# Substitutions in a minibinder designed against ribonuclease VapC

The target was the bacterial ribonuclease VapC.

Target sequence: MPALFVDTSGWGVLVDPSQVLHTVAERLYRSARQGGRKAITTNYVIAELVALMTSPLRLPREQSIAFVGDLKTSPYVEVIHINPTLDDQAWQLLKSRQDKDWSLVDCASFVVMQQRGITEALTTDHHFEQAGFVRLLR

Starting binder, the first template: SLLILVTFFLLEVEDLHDEDYVKKRLKFLKKIDKNLKDEDSEDYKKLKKILKKSREVLKSGDEKKAKKVFSELFKKIKKIEKEESQ

Co-folded model of the target and the binder:
């Protein structure tokens, strides 16, 4: 079963029942898990998520650390640690697409997805569509 | 928010007969309990009791009882966060 990529916005929608797309995200995540699909994310996404939880979400720091820690130890989640080779590939992608508003985090995500043959992302971010992937939270 | 933590917990609660799964879920609940260590309001005292029941039911493997206790946990956290947002 192909893995499912989850970015910062995807994690945010998944864990916040007040989000309009929460129910859709929940079903997709549970379906992927039940079908044996791993949720793939990166340590760059984790870093972005930690920043987001501090501001603008203003979550208590201990709770933010507990959530990210559990995400990092979940048997259903694989966190890809961006090594110097992947970082350089992401950087080259970013340099080659100066016409886009892609962050380095986005580019690292795209490189991981390409190398793992992942086509679907649990994300609200249209940058994934621009990069040729399927954005599941439309 | 505490609702975010519990929501993720509920997304991943599944097989109570898998020892590794139960150990990981118990560790998660202990992290939540640690975040409440210094809270002593009546609402937080009740929440700590429900967290204790949640750990006990995870160890028991009783899925029917677990669903009931986790529903109580969700409702209590939602109530606390609603009152604190006012």
């Amino acid at each position: 079963m192909p893995a499912l990529f989850v970015d910062t916005s995807g994690w945010g929608v998944l864990v916040d029942p007040s989000q309009v797309l929460h129910t859709v995200a929940e079903r997709l995540y549970r379906s992927a898990r039940q079908g044996g699909r791993k949720a793939i994310t990166t340590n760059y996404v984790i870093a972005e998520l930690v920043a987001l939880m501090t501001s603008p979400l203003r979550l208590p720091r201990e709770q933010s650390i507990a959530f990210v820690g559990d995400l990092k130890t979940s048997p259903y989640v694989e966190v890809i640690h961006i090594n110097p080779t992947l970082d350089d590939q992401a950087w080259q992608l970013l340099k080659s697409r100066q016409d886009k508003d892609w962050s380095l985090v986005d580019c690292a995500s795209f490189v991981v997805m390409q190398q793992r043959g992942i086509t679907e992302a649990l994300t609200t971010d249209h940058h994934f569509e621009q990069a040729g992937f399927v954005r599941l939270l439309r | 928010s505490l609702l975010i933590l519990v929501t993720f917990f509920l997304l991943e609660v599944e097989d109570l007969h898998d020892e590794d799964y139960v150990k990981k879920r118990l560790k998660f609940l202990k992290k939540i309990d640690k975040n409440l260590k210094d809270e002593d309001s009546e609402d937080y005292k009740k929440l700590k009791k429900i967290l204790k029941k949640s750990r006990e039911v995870l160890k028991s493997g009783d899925e029917k009882k677990a669903k009931k206790v986790f529903s109580e946990l969700f409702k209590k956290i939602k109530k606390i966060e609603k009152e604190e947002s006012q």

Structures and outcomes alike were computed rather than measured, with each substitution's effect inferred from how a prediction rated the interface.

## 1. E14T

E14T, in a binder loop, ranked worse than the template. Glu14 had formed a salt bridge with the target's Arg33, which a short, uncharged threonine cannot make. Losing that charge pair was a plausible cause, though the variant could not be placed reliably on the target. The template stayed unchanged.

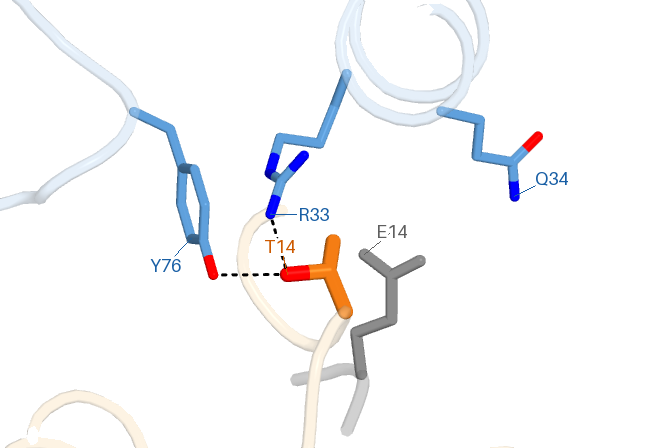
E14T, with the old side chain in gray, the new one in orange, and target residues Arg33, Gln34 and Tyr76 in blue. Each close-up shows one of several predicted models, with close polar atoms joined by dashes; the text follows the consensus of the predictions, so the two can differ.

## 2. I4Y

Computed binding went down with I4Y, in the binder's first helix. Ile4 had rested against the target's hydrophobic Val15 and Leu59, whereas the variant's position was uncertain. Tyrosine's ring and hydroxyl may have suited this patch less than a branched hydrocarbon, and Ile4 stayed.

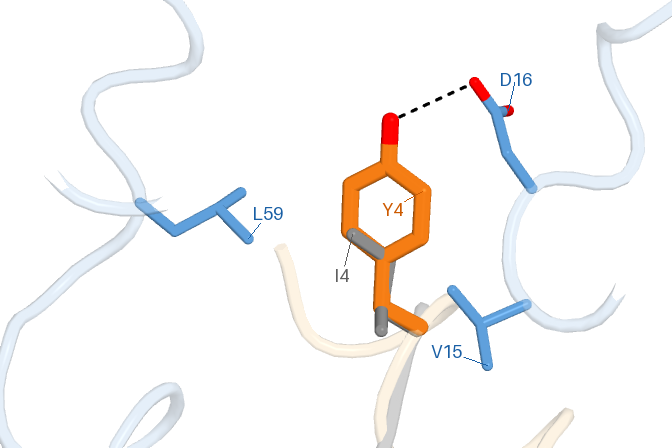
I4Y beside target residues Val15, Asp16 and Leu59.

## 3. E81A

E81A, in the binder's fourth helix, was predicted to be advantageous. Glu81 had made no lasting target contact, but Ala81 settled against the target's loop residues Pro17 and Ser18. A small methyl group probably fitted there more easily than a carboxylate that prefers water.

The binder's Ile77 also reached Pro17, while its Leu2 lost a backbone hydrogen bond to target Gln63 and its Glu12 lost contact with target Tyr76. The variant became the template.

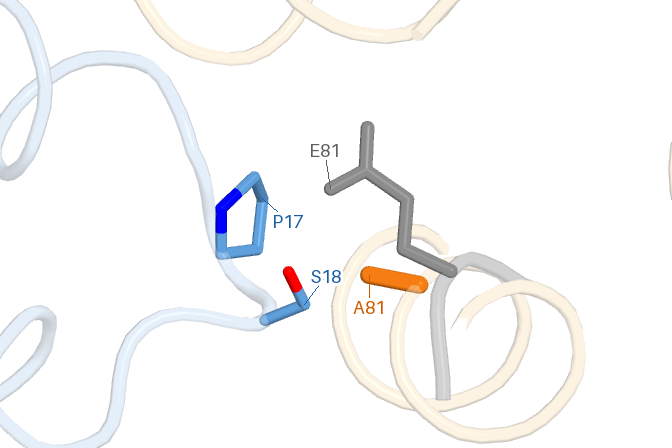
E81A near target Pro17 and Ser18, with the old binder laid onto the new pose.

## 4. I77V

Also in the fourth helix, I77V ranked higher and was carried forward. Valine, one carbon smaller, kept isoleucine's contact with target Pro17. Elsewhere, binder Asn35 gained a hydrogen bond to target Gln63, and binder Ala81 lost touch with target Ser18. The trim may have let the binder sit a little differently.

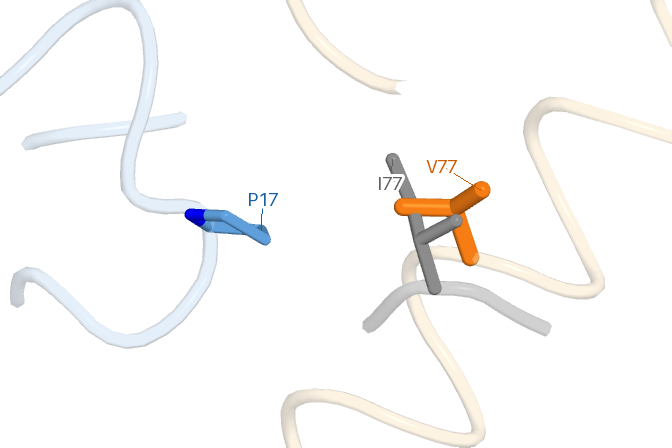
I77V next to target Pro17.

## 5. L16D

The loop substitution L16D came out far behind in the prediction and was dropped. The binder's Leu16 had no persistent partner on the target, and the variant had no dependable bound structure, so the contacts did not explain this result.

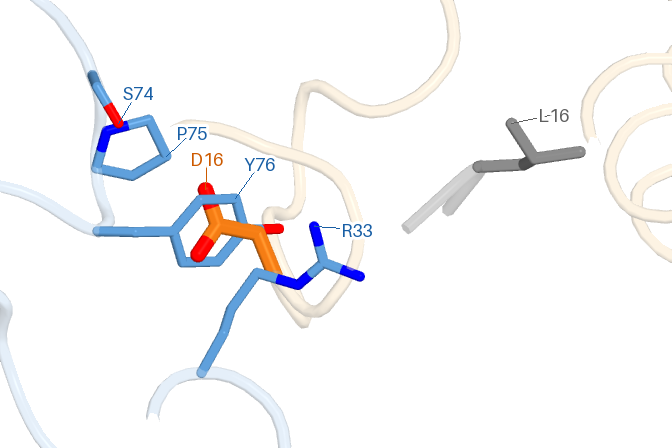
L16D laid onto the earlier design's pose, with target Arg33, Ser74, Pro75 and Tyr76.

## 6. Y21K

With Y21K in its second helix, the binder ranked far lower. Tyr21 had leaned against the target's Pro75 and Tyr76, whose rings are good partners for an aromatic face. A flexible, charged lysine probably could not replace that surface, though its own contacts were unresolved. The template kept Tyr21.

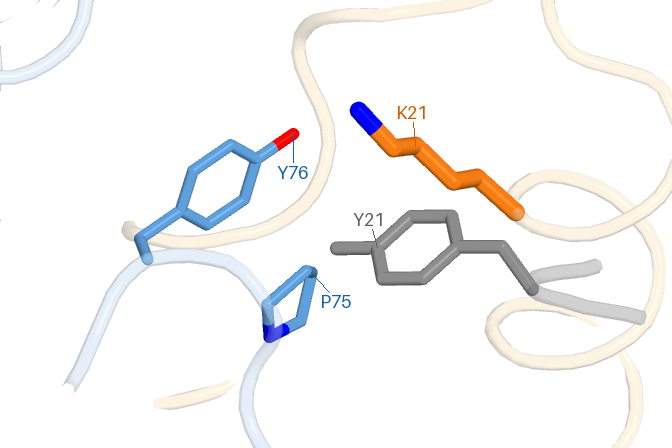
Y21K alongside target Pro75 and Tyr76.

## 7. L5Y

L5Y was predicted to be severely damaging and was not kept. In the binder's first helix, Leu5 had nestled among Gln63, Ala66 and Phe67 of a target helix. No clear binding mode emerged with tyrosine, whose longer, rigid side chain may have crowded the two helices apart.

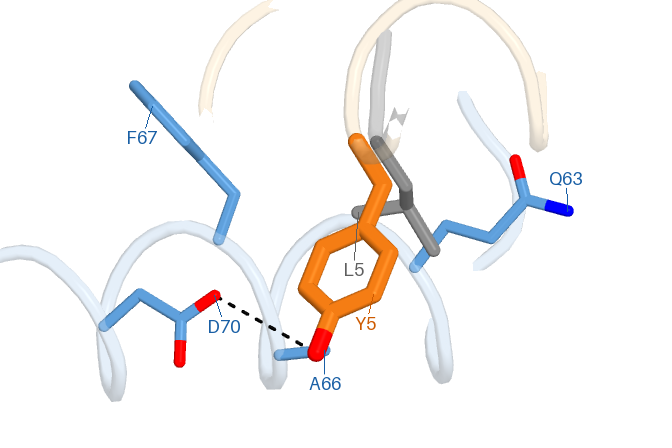
L5Y with target Gln63, Ala66, Phe67 and Asp70.

## 8. T7F

This step, T7F in the same binder helix, sent computed binding sharply down. Thr7 had fitted against the target's Val15 and Pro17. Phenylalanine offers more hydrophobic surface but probably lacked room, and the prediction could not settle on a placement. Threonine remained.

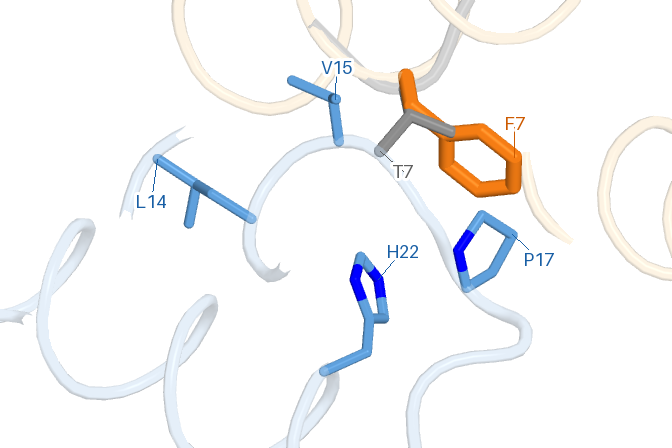
T7F among target Leu14, Val15, Pro17 and His22.

## 9. R25V

R25V, in the binder's second helix, ranked far worse and was discarded. Arg25 had made a salt bridge with the target's Asp70. Valine has neither the charge nor the reach for that, and may have left the acid without a partner, although the modelled complex was too uncertain to tell.

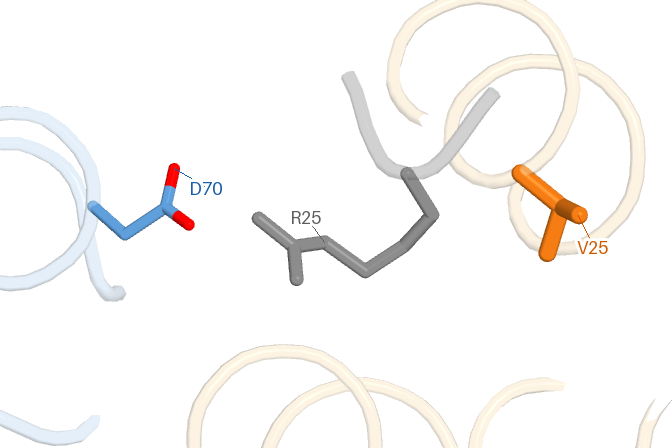
R25V and target Asp70.

## 10. V13E

Computed binding fell steeply with V13E, in a binder loop. Val13 had only grazed the target's Arg33. A glutamate might have been expected to pair with that arginine, yet the variant found no convincing position. So light an original contact did little to explain the loss, and Val13 stayed.

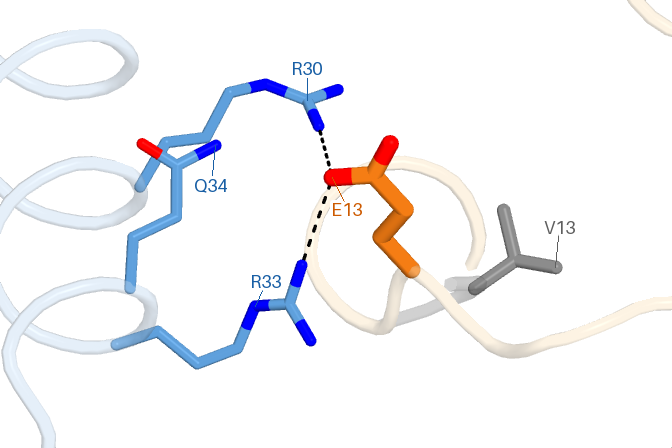
V13E near target Arg30, Arg33 and Gln34.

## 11. K24F

K24F ranked far below the template and was set aside. Lys24, in the binder's second helix, had merely brushed the target's Thr73, and the phenylalanine variant could not be positioned with confidence. A large hydrophobic ring may have been ill suited to the interface's edge, but the contacts gave no clear reason.

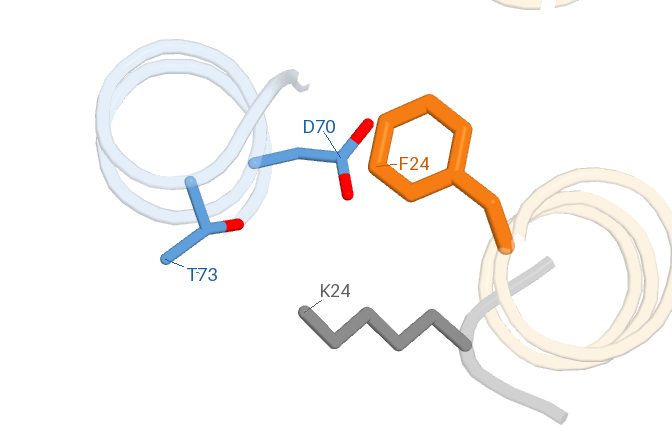
K24F laid onto the earlier design's pose, with target Asp70 and Thr73.

## 12. F8R

In the binder's first helix, F8R was predicted to be highly damaging. Phe8 had sat against the target's Val15, Phe67, Asp70 and Leu71, a mostly hydrophobic site. Burying arginine's charge there probably cost more than pairing with Asp70 could repay. No trustworthy complex emerged, and Phe8 was retained.

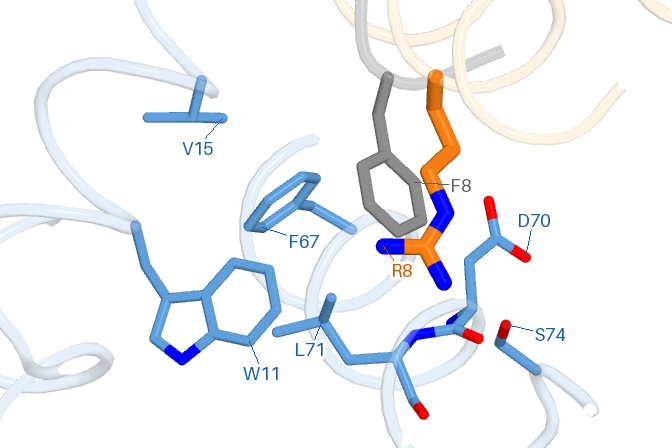
F8R among target Trp11, Val15, Phe67, Asp70, Leu71 and Ser74.

## 13. V13D

The prediction put V13D far behind, leaving the template unchanged. As with glutamate, valine's faint contact with target Arg33 gave way to an unresolved complex. The results with both acids suggested that this binder loop position disfavored negative charge, or needed valine to hold its shape.

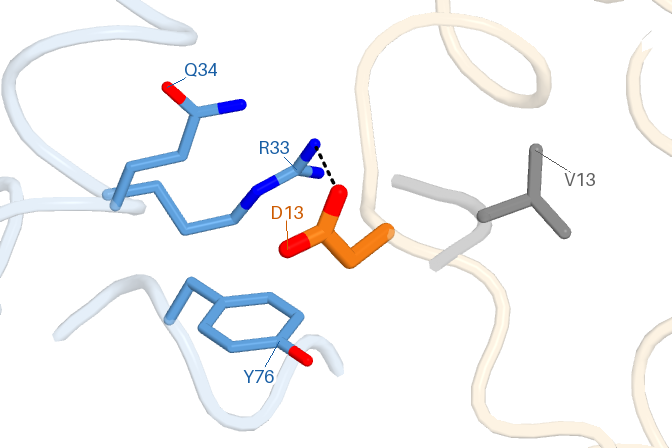
V13D with target Arg33, Gln34 and Tyr76.

## 14. F28Q

F28Q, in the binder's second helix, came out ahead in the prediction. Phe28 had lain against the target's Ala66 and Asp70. Gln28 gave up Ala66 but stayed against Asp70 and hydrogen-bonded to it, and an amide probably suited that carboxylate better than a nonpolar ring did.

Binder Lys31 also gained a salt bridge to Asp70, binder Tyr21 a hydrogen bond to target Tyr76, and binder Glu12 close packing with target Tyr29. Meanwhile, the binder's Ser1 and Ile4 lost contact with target Gln63, as did its Leu3 with target Pro17. This variant became the template.

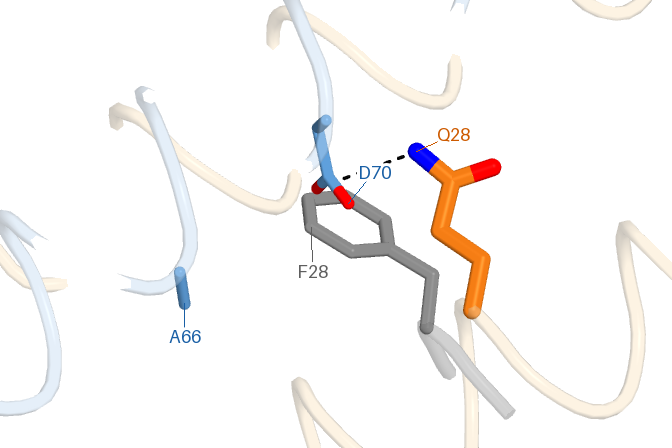
F28Q beside target Ala66 and Asp70.

## 15. L11F

L11F, in the first helix, ranked far worse and was not adopted. The binder's Leu11 had touched the target's Leu14 and Glu26 and made a backbone hydrogen bond to target Arg33. Phenylalanine is hydrophobic too, so size or shape was the likelier problem, though the variant's placement was unreliable.

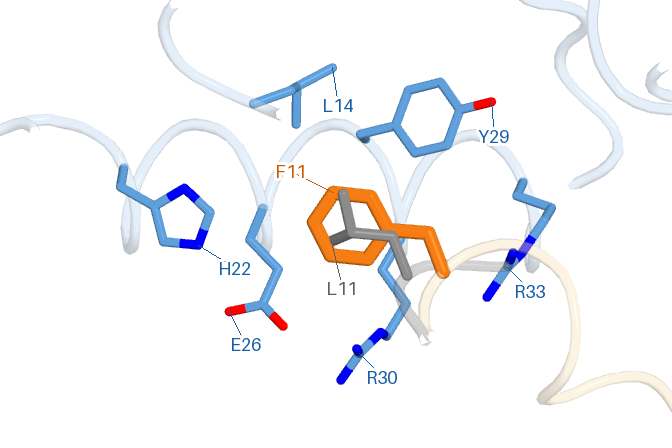
L11F with target Leu14, His22, Glu26, Tyr29, Arg30 and Arg33.

## 16. L16D

Tried on the template that now carried F28Q, L16D was predicted to be tolerated, ranking about the same. Neither leucine nor aspartate held a steady target contact from this loop. Binder Lys34 gained packing and a salt bridge with target Glu62, and binder Leu11 met target Tyr29. The binder's Glu14 and Tyr21 lost hydrogen bonds to target Gln34 and Tyr76, respectively, and its Lys78 left target Pro17.

The substitution was not carried forward, but the contrast with step 5 suggested that its effect depended on the surrounding sequence.

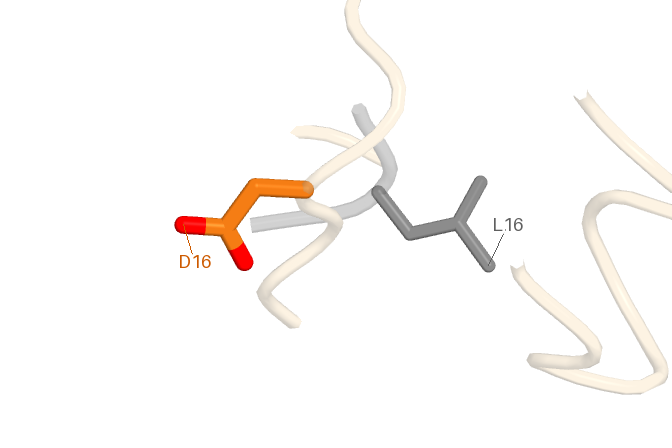
L16D, with no target residue close enough to be drawn.

## 17. E12Q

Computed binding dropped a long way with E12Q, in the binder's first helix. Gln12 kept glutamate's hydrogen bonds to the target's Tyr29 and Ser74 but no longer packed against Tyr29 or Tyr76. Binder Leu11 traded target Glu26 for Tyr29, and the binder's Glu14 and Tyr21 lost their hydrogen bonds to target Gln34 and Tyr76.

Those bonds had also vanished in step 16 without a clear penalty, so glutamate's charge or snug fit was the likelier explanation. Glu12 stayed.

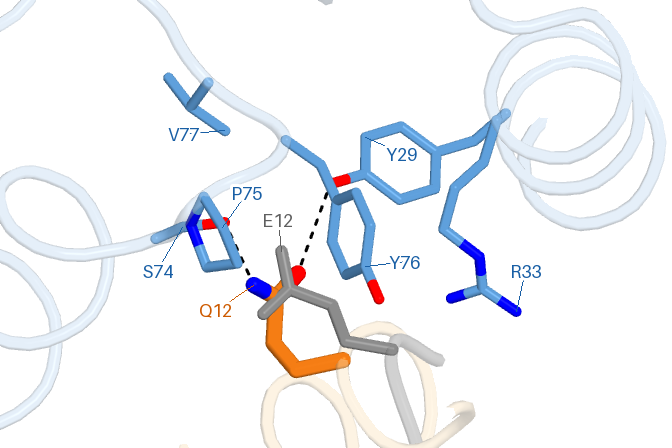
E12Q among target Tyr29, Arg33, Ser74, Pro75, Tyr76 and Val77.

## 18. I4H

I4H ranked far lower and was left out. In this template, the first helix's Ile4 touched the target's Val15, Leu59 and Phe67. Histidine, like tyrosine in step 2, gave no well-defined complex, suggesting that a flat ring with polar atoms matched this hydrophobic patch poorly.

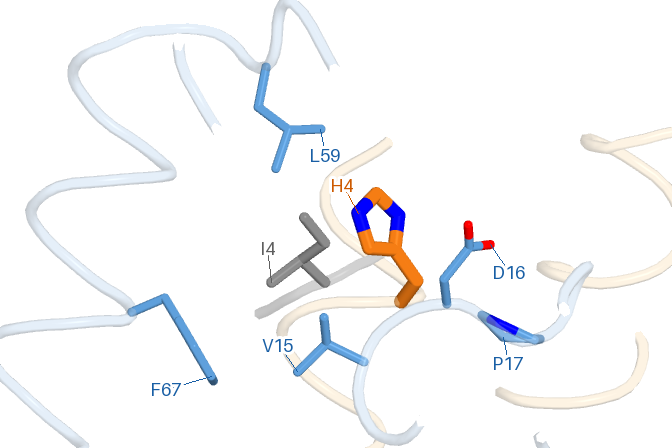
I4H near target Val15, Asp16, Pro17, Leu59 and Phe67.

## The final design and what VapC wants from a binder

The best design overall carried E81A/I77V/F28Q. It ranked far better than the start, and its interface was predicted with confidence.

Final sequence: SLLILVTFFLLEVEDLHDEDYVKKRLKQLKKIDKNLKDEDSEDYKKLKKILKKSREVLKSGDEKKAKKVFSELFKKVKKIAKEESQ

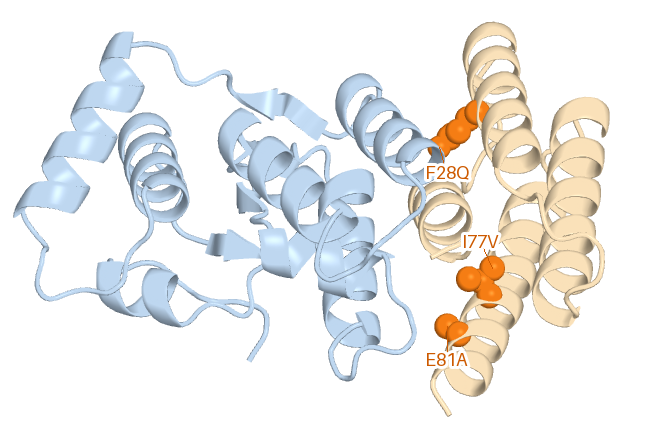
The whole final complex, with the target in pale blue, the binder in pale orange, and side chains that differ from the start as orange spheres.

The predictions favored a first helix with closely fitted hydrophobic side chains: Ile4, Leu5 and Phe8 over the target patch around Val15 and Phe67, Leu11 against target Leu14, and a small Thr7 beside target Pro17. Aromatic replacements at binder positions 4, 5, 7 and 11 ranked lower, as did arginine at 8.

Around that core, they favored specific polar partners: binder Glu12 for target Tyr29 and Ser74, and binder Glu14 for target Arg33. Near target Asp70, the preference was for hydrogen-bond donors and positive charge, supplied by the binder's Arg25, Gln28 and Lys31. The aromatic Tyr21 suited target Tyr76, while small nonpolar residues at binder positions 77 and 81 did better near target Pro17.

The predictions argued against removing the charges at binder positions 12, 14 and 25, and against placing an acid at 13, lysine at 21 or phenylalanine at 24. Even positions with little target contact were not always free to change.